# Side-chain choices in a minibinder against a bacterial DUF5655 domain-containing protein

Target sequence: MTETEYTVDELFIGKAPTVRAVYDKLLTHLRTFGPVHEQPKKTSIHLANTSGFAGVHTRKNYFILNIRSDHPIDSPRIVKAEQVSKSRYHQEVKIESLDDVDVELLAWLKEAYDLSR

Starting binder: QKPLSERTLINILIDFLRAIRKNARDAATKGLSRAEAAEARRIIRAGAEIAIRVIEELRRRAQ

In silico complex, binder last:
């Protein structure tokens, strides 16, 4: 059937242990909003409720968090932004430490989560 | 950089307090497995962490 299956664990192979620790903290906080399904892909983890609201791209010492929004986010934390359709934006934030998982980040992710219902 | 609005802070606070209440209530009224109880404790802790930070910020703005 499927010839390619990916796991969450394999996306952290060869990465600093702090990358997984920060990801686990993020996921715990996101689950306060409601159900969150991890959808591991070849190079990223998609996070979804009914539809996708965020993506995690692991690197050696950090991860890039892609956040769905219906408007541009005006913050120096945004390292990349893309309008993918008339009302849909993807913003990328570099997440390097536990302190980066803060109220501001969770506010953006709550809006993304609500869009994914 | 524009700070979060008070409305946004209040909404976040409510969401985290609701998550705490739900998980505490479930622990009191449902026979949770060991894994479920551990997850409930993690959610309660995470909710409390953020709720305190939000309350501290709201208090700072009220001075």
């Amino acid at each position: 059937m499927t010839e390619t299956e990916y796991t969450v664990d394999e996306l952290f192979i060869g990465k600093a242990p702090t990358v997984r620790a920060v990801y686990d903290k993020l996921l715990t906080h996101l689950r306060t909003f409601g159900p969150v399904h991890e959808q591991p892909k070849k190079t990223s983890i998609h996070l979804a409720n009914t539809s996708g609201f965020a993506g995690v791209h692991t690197r050696k010492n950090y991860f890039i968090l892609n956040i769905r929004s219906d408007h541009p986010i005006d913050s120096p934390r945004i390292v990349k932004a893309e309008q993918v359709s008339k009302s849909r934006y993807h913003q990328e934030v570099k997440i390097e430490s536990l302190d980066d998982v803060d109220v501001e980040l969770l506010a953006w992710l709550k809006e993304a989560y609500d869009l994914s219902r | 950089q524009k700070p979060l609005s008070e409305r946004t802070l209040i909404n976040i606070l409510i969401d985290f307090l609701r998550a705490i209440r739900k998980n505490a209530r479930d622990a009191a009224t449902k026979g949770l497995s060991r894994a479920e109880a551990a997850e409930a404790r993690r959610i309660i802790r995470a909710g409390a962490e953020i709720a305190i930070r939000v309350i501290e910020e709201l208090r700072r703005r009220a001075q």

All structures and outcomes described here were computed predictions, and none was measured.

## The binder's helices and N-terminal loop

Trial 1 made the mutation A46I in helix 2, where alanine lay against target H29. Adding it to the binder was predicted to make binding far weaker, so the starting design remained the baseline. The variant could not be placed reliably on the target. Isoleucine branches close to the backbone and may have crowded a close approach between the proteins.

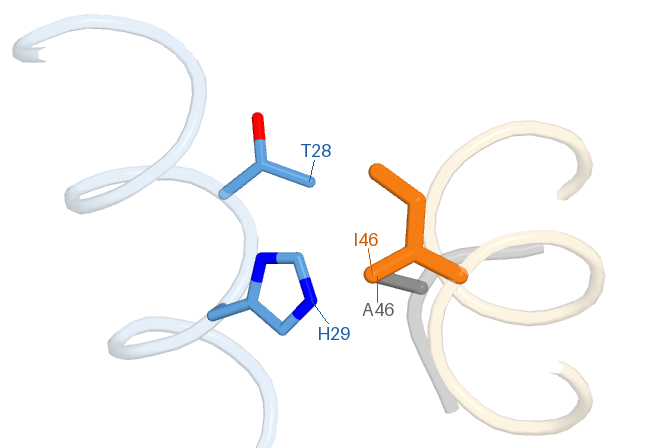
A46I is laid onto the earlier design's pose near target T28 and H29, with the old side chain gray, the new one orange and target residues blue. These views use one predicted model apiece and draw its polar contacts as dashes; the text follows the consensus of the predictions, so the two can differ.

In trial 2, L4A shortened a loop leucine that rested on target V103 and A107. The modelled binder ended up binding about as well as before, and the mutation was not kept. Alanine only grazed A107, but binder T8 gained contact with that residue and a hydrogen bond to target E111. These and other shifts may have offset the loss.

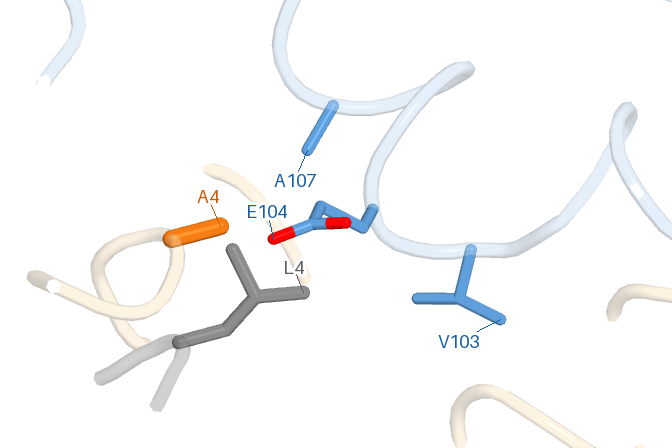
L4A is shown with target V103, E104 and A107.

Trial 3 introduced I12L in helix 1, where isoleucine touched target A107. The variant's predicted binding was far stronger than the baseline's, and it became the new baseline. Leucine retained A107 and also reached target K110. Since the two side chains are isomers, the gain probably came from shape, with leucine's more distant branch fitting against the hydrocarbon stem of the lysine.

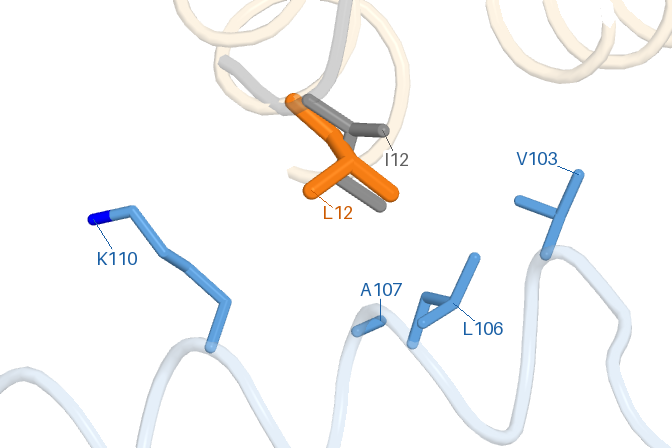
I12L is shown with target V103, L106, A107 and K110.

## Around target R31, T32 and F33

Trial 4 tested E39V, replacing a helix 2 glutamate that formed a salt bridge with target R31. Computed binding came out far weaker than for the baseline, and glutamate stayed. Valine made no lasting contact with the target, presumably because a short, nonpolar side chain could neither reach the arginine nor pair with it.

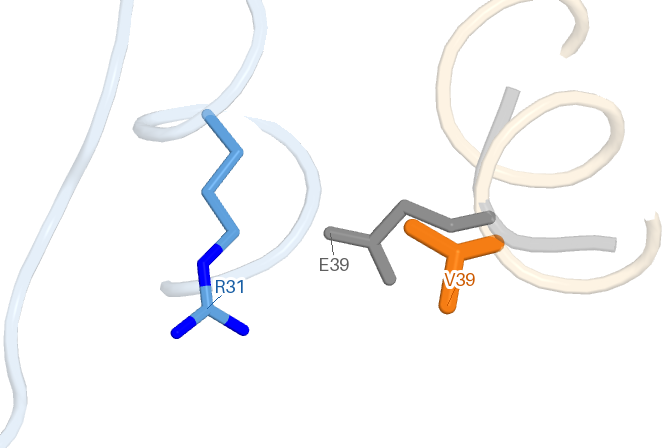
E39V is shown with target R31.

One helical turn along, binder I43 leaned against target R31 and T32, and trial 5 changed it to tyrosine. Adding I43Y was expected to weaken binding greatly, so it was dropped. Tyrosine touched target T28 and R31 but lost T32. The long ring apparently could not settle where the compact isoleucine had sat.

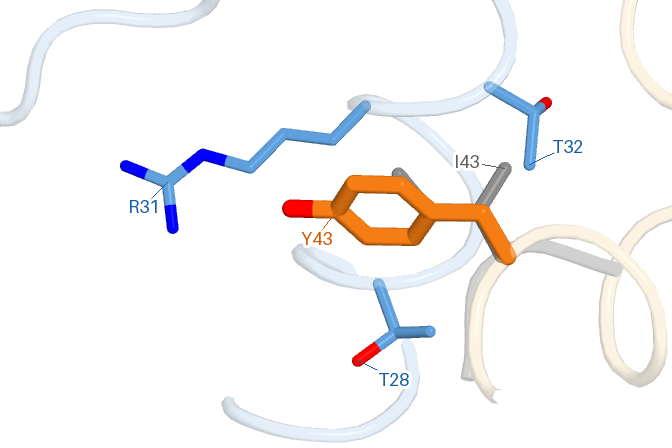
I43Y is shown with target T28, R31 and T32.

In trial 6, G47S gave a side chain to a helix 2 glycine that only brushed target T32. The binder ended up binding worse in the prediction, and glycine was retained. Serine made the same marginal contact, so the contacts did not explain the loss. There may have been little room for a hydroxyl group.

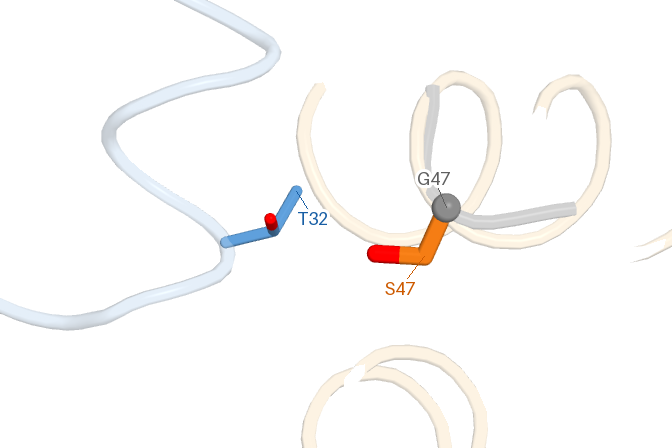
G47S is shown with target T32.

Trial 7 made D15V in helix 1, where aspartate lay against target K110 and formed a salt bridge with it. This variant was predicted to bind far more strongly than the baseline, and the mutation was carried forward with I12L. Valine gave up the charge pair but still touched K110 and added target F33. Elsewhere, binder I50 gained target V103, while binder F16 lost F33. Nonpolar packing against the ring and the lysine stem was probably worth more than the salt bridge, since charged groups pay a price for shedding water.

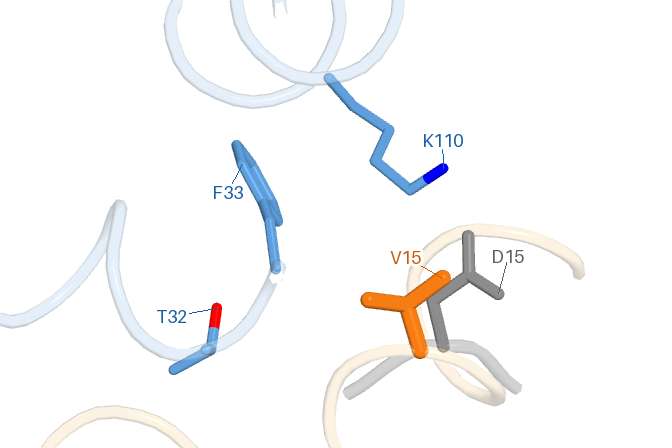
D15V is shown with target T32, F33 and K110.

Trial 8 applied I43T to the isoleucine spanning target R31 and T32. With this mutation, predicted binding came out far weaker than for the baseline, which was unchanged. Threonine held T32 but lost R31, although binder F16 regained target F33. Together with the tyrosine result, this suggested that position 43 needed a nonpolar side chain shaped to cover both R31 and T32.

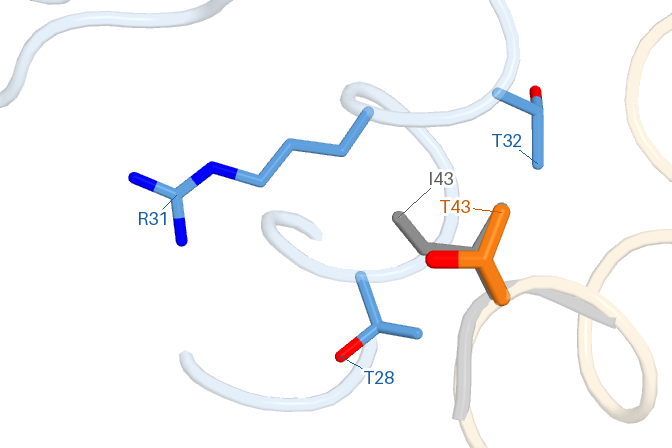
I43T is shown with target T28, R31 and T32.

In trial 9, A19I enlarged a helix 1 alanine that sat against target T32. Adding it was predicted to make binding far weaker, and alanine was kept. No dependable bound arrangement emerged, leaving no new contacts to interpret. The likeliest reading was that alanine already filled the available space.

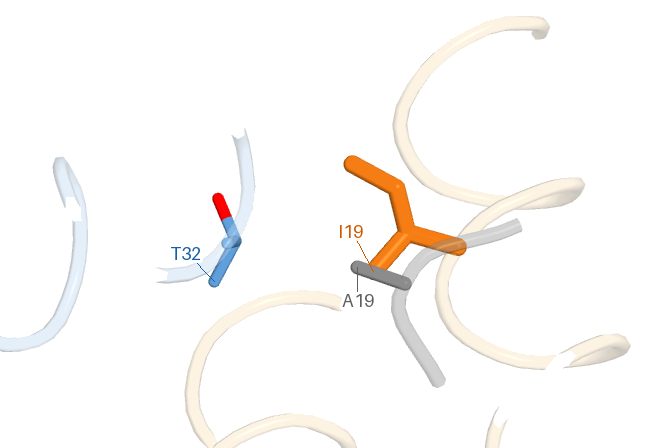
A19I is shown with target T32.

## Helix 2 opposite target H29

Trial 10 tested A46Y, at an alanine that now touched target T28 and H29. The modelled binder ended up binding worse, and the mutation was set aside. Tyrosine kept both contacts and reached target K25, and binder L12 and F16 also gained contacts. However, binder I43 came away from target R31 and T32, suggesting that the ring had disturbed more valuable packing nearby. Isoleucine had fared worse still at position 46, so shape probably mattered as well as bulk.

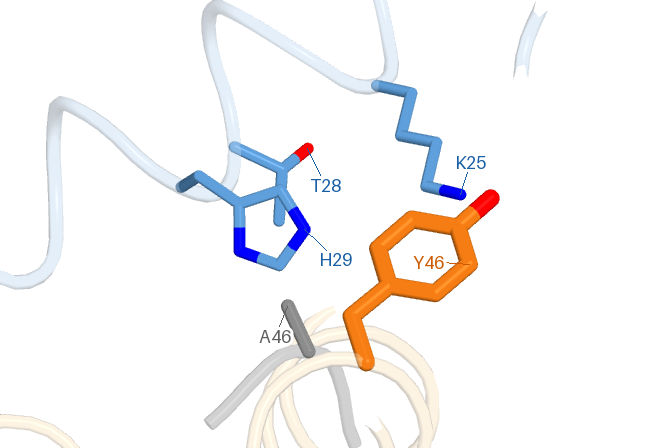
A46Y is shown with target K25, T28 and H29.

Trial 11 introduced I50M, where isoleucine met target H29, D102, V103 and L106. The variant's computed binding was stronger than the baseline's, and I50M joined the two retained mutations. Methionine touched only H29 and L106, so the contacts alone did not account for the gain. Its flexible, unbranched chain may have fitted between them with less strain.

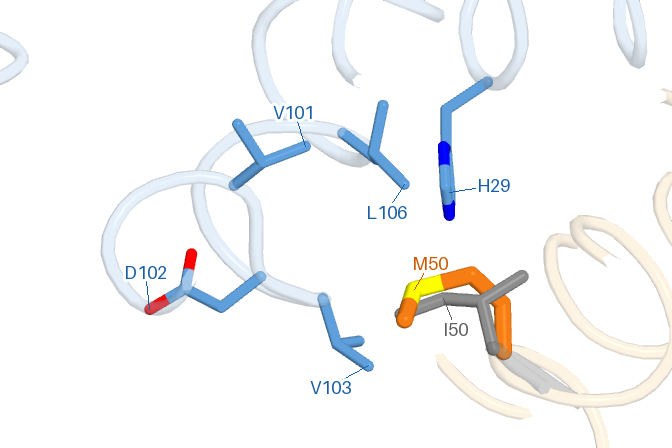
I50M is shown with target H29, V101, D102, V103 and L106.

## The binder's N-terminal region and the polar contact at target R31

In trial 12, Q1H replaced the binder's first residue, which rested on P76 in a target loop. Predicted binding came out about equal to the baseline's, and glutamine stayed. Histidine touched target S75 as well as P76, but extra contact at a presumably mobile chain end seemed to count for little.

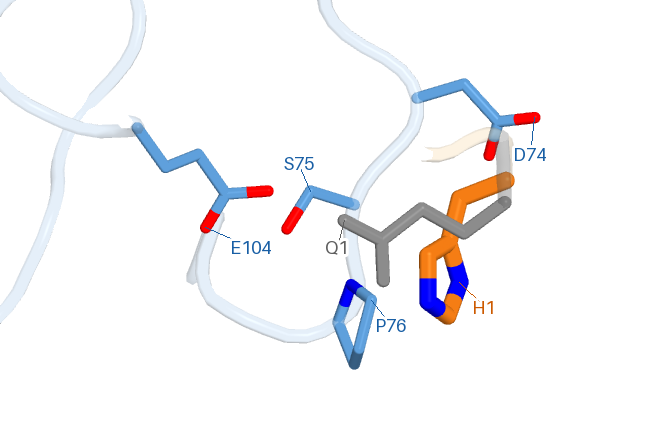
Q1H is shown with target D74, S75, P76 and E104.

Trial 13 made L12F at the helix 1 leucine lying against target A107 and K110. Adding this mutation was expected to weaken binding, so leucine remained. Phenylalanine preserved both contacts and added target F33 and L106. The wider reach did not explain the decline, though the rigid ring may have overfilled a space that suited leucine.

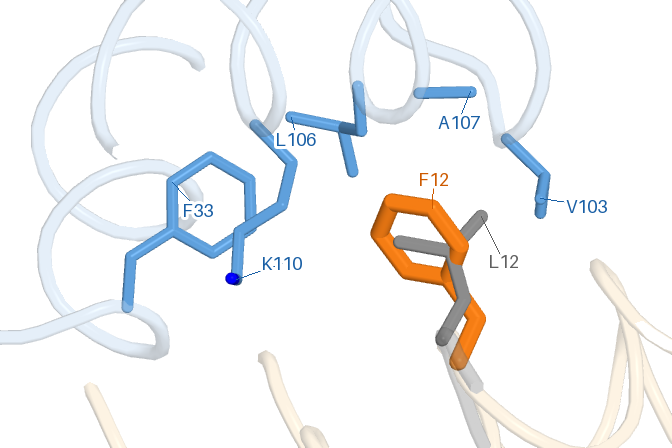
L12F is shown with target F33, V103, L106, A107 and K110.

Trial 14 tested E39Q, removing the charge from the helix 2 glutamate paired with target R31. In the prediction, the binder ended up binding about as well as before, and the baseline stood. Glutamine formed a hydrogen bond to R31 in place of the salt bridge. Set beside E39V, this implied that reach and polarity mattered more here than charge itself.

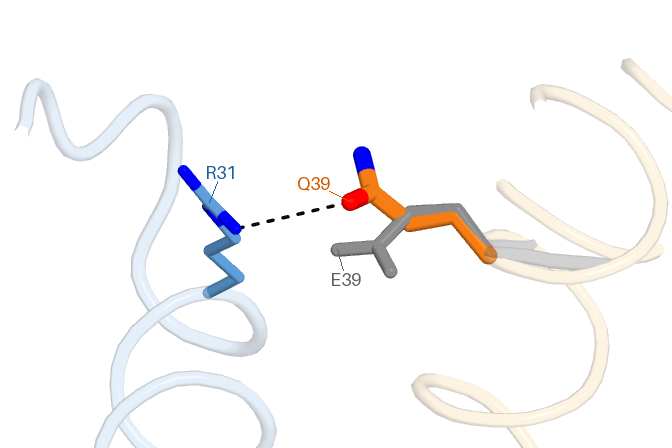
E39Q is shown with target R31.

In trial 15, Q1K placed lysine where the terminal glutamine met target P76. The variant's modelled binding was on par with the baseline's, and it was not adopted. Lysine left P76 and only skimmed target E104, again suggesting that position 1 contributed little.

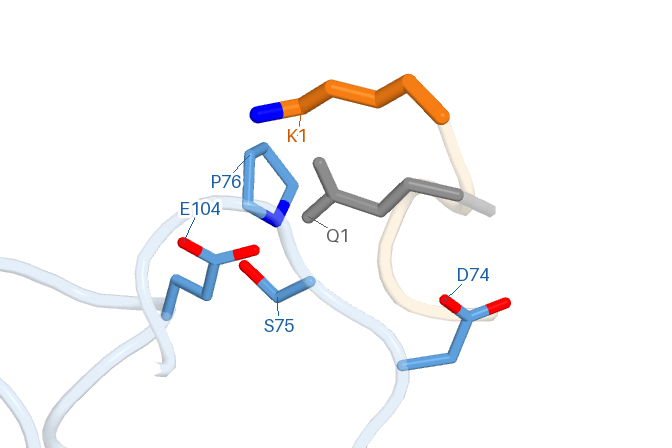
Q1K is shown with target D74, S75, P76 and E104.

Trial 16 made L9N in helix 1, where leucine had only glancing contact with target V103. Computed binding came out about equal to the baseline's, and leucine was kept. Asparagine touched V103 just as lightly, so the position was probably too peripheral for its polarity to matter.

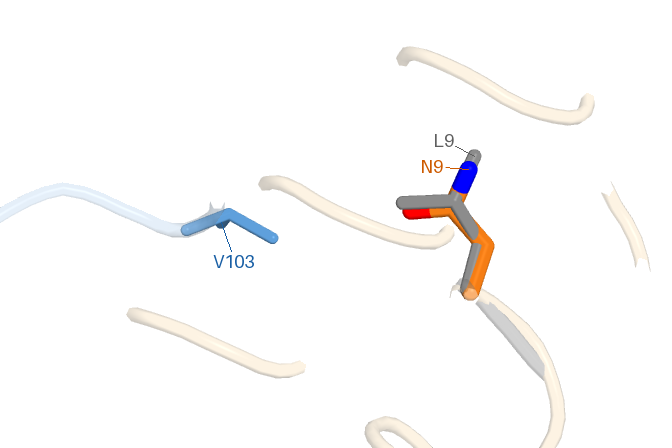
L9N is shown with target V103.

## The interface as a whole

The best design carried I12L, D15V and I50M. It was predicted to bind far better than the starting design, with a confidently modelled interface.

Final binder: QKPLSERTLINLLIVFLRAIRKNARDAATKGLSRAEAAEARRIIRAGAEMAIRVIEELRRRAQ

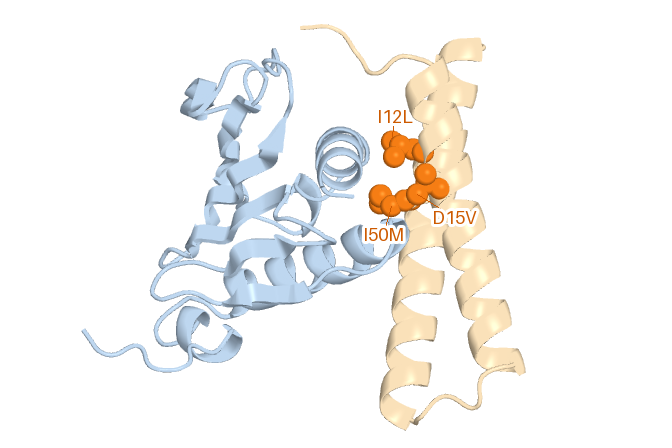
The whole final complex is shown with the target pale blue, the binder pale orange and the side chains that differ from the start as orange spheres.

The predictions favored medium-sized nonpolar side chains against the target's helices. On binder helix 1, these were leucine at position 12, against target A107 and K110, and valine at 15, against target F33 and K110. On helix 2, they were isoleucine at 43, across target R31 and T32, and methionine at 50, against target H29 and L106. Binder position 39 was best served by a polar partner for target R31, either glutamate or glutamine. Binder F16 and V54 also made contact but were never varied, while positions 1, 4 and 9 tolerated the mutations tried.

The predictions argued against enlarging binder A19, A46 or G47, placing an aromatic ring at 12 or 43, shortening 43 to threonine, or leaving target R31 without a polar partner. Overall, they favored side chains that fitted the available space over those that simply touched more of the target.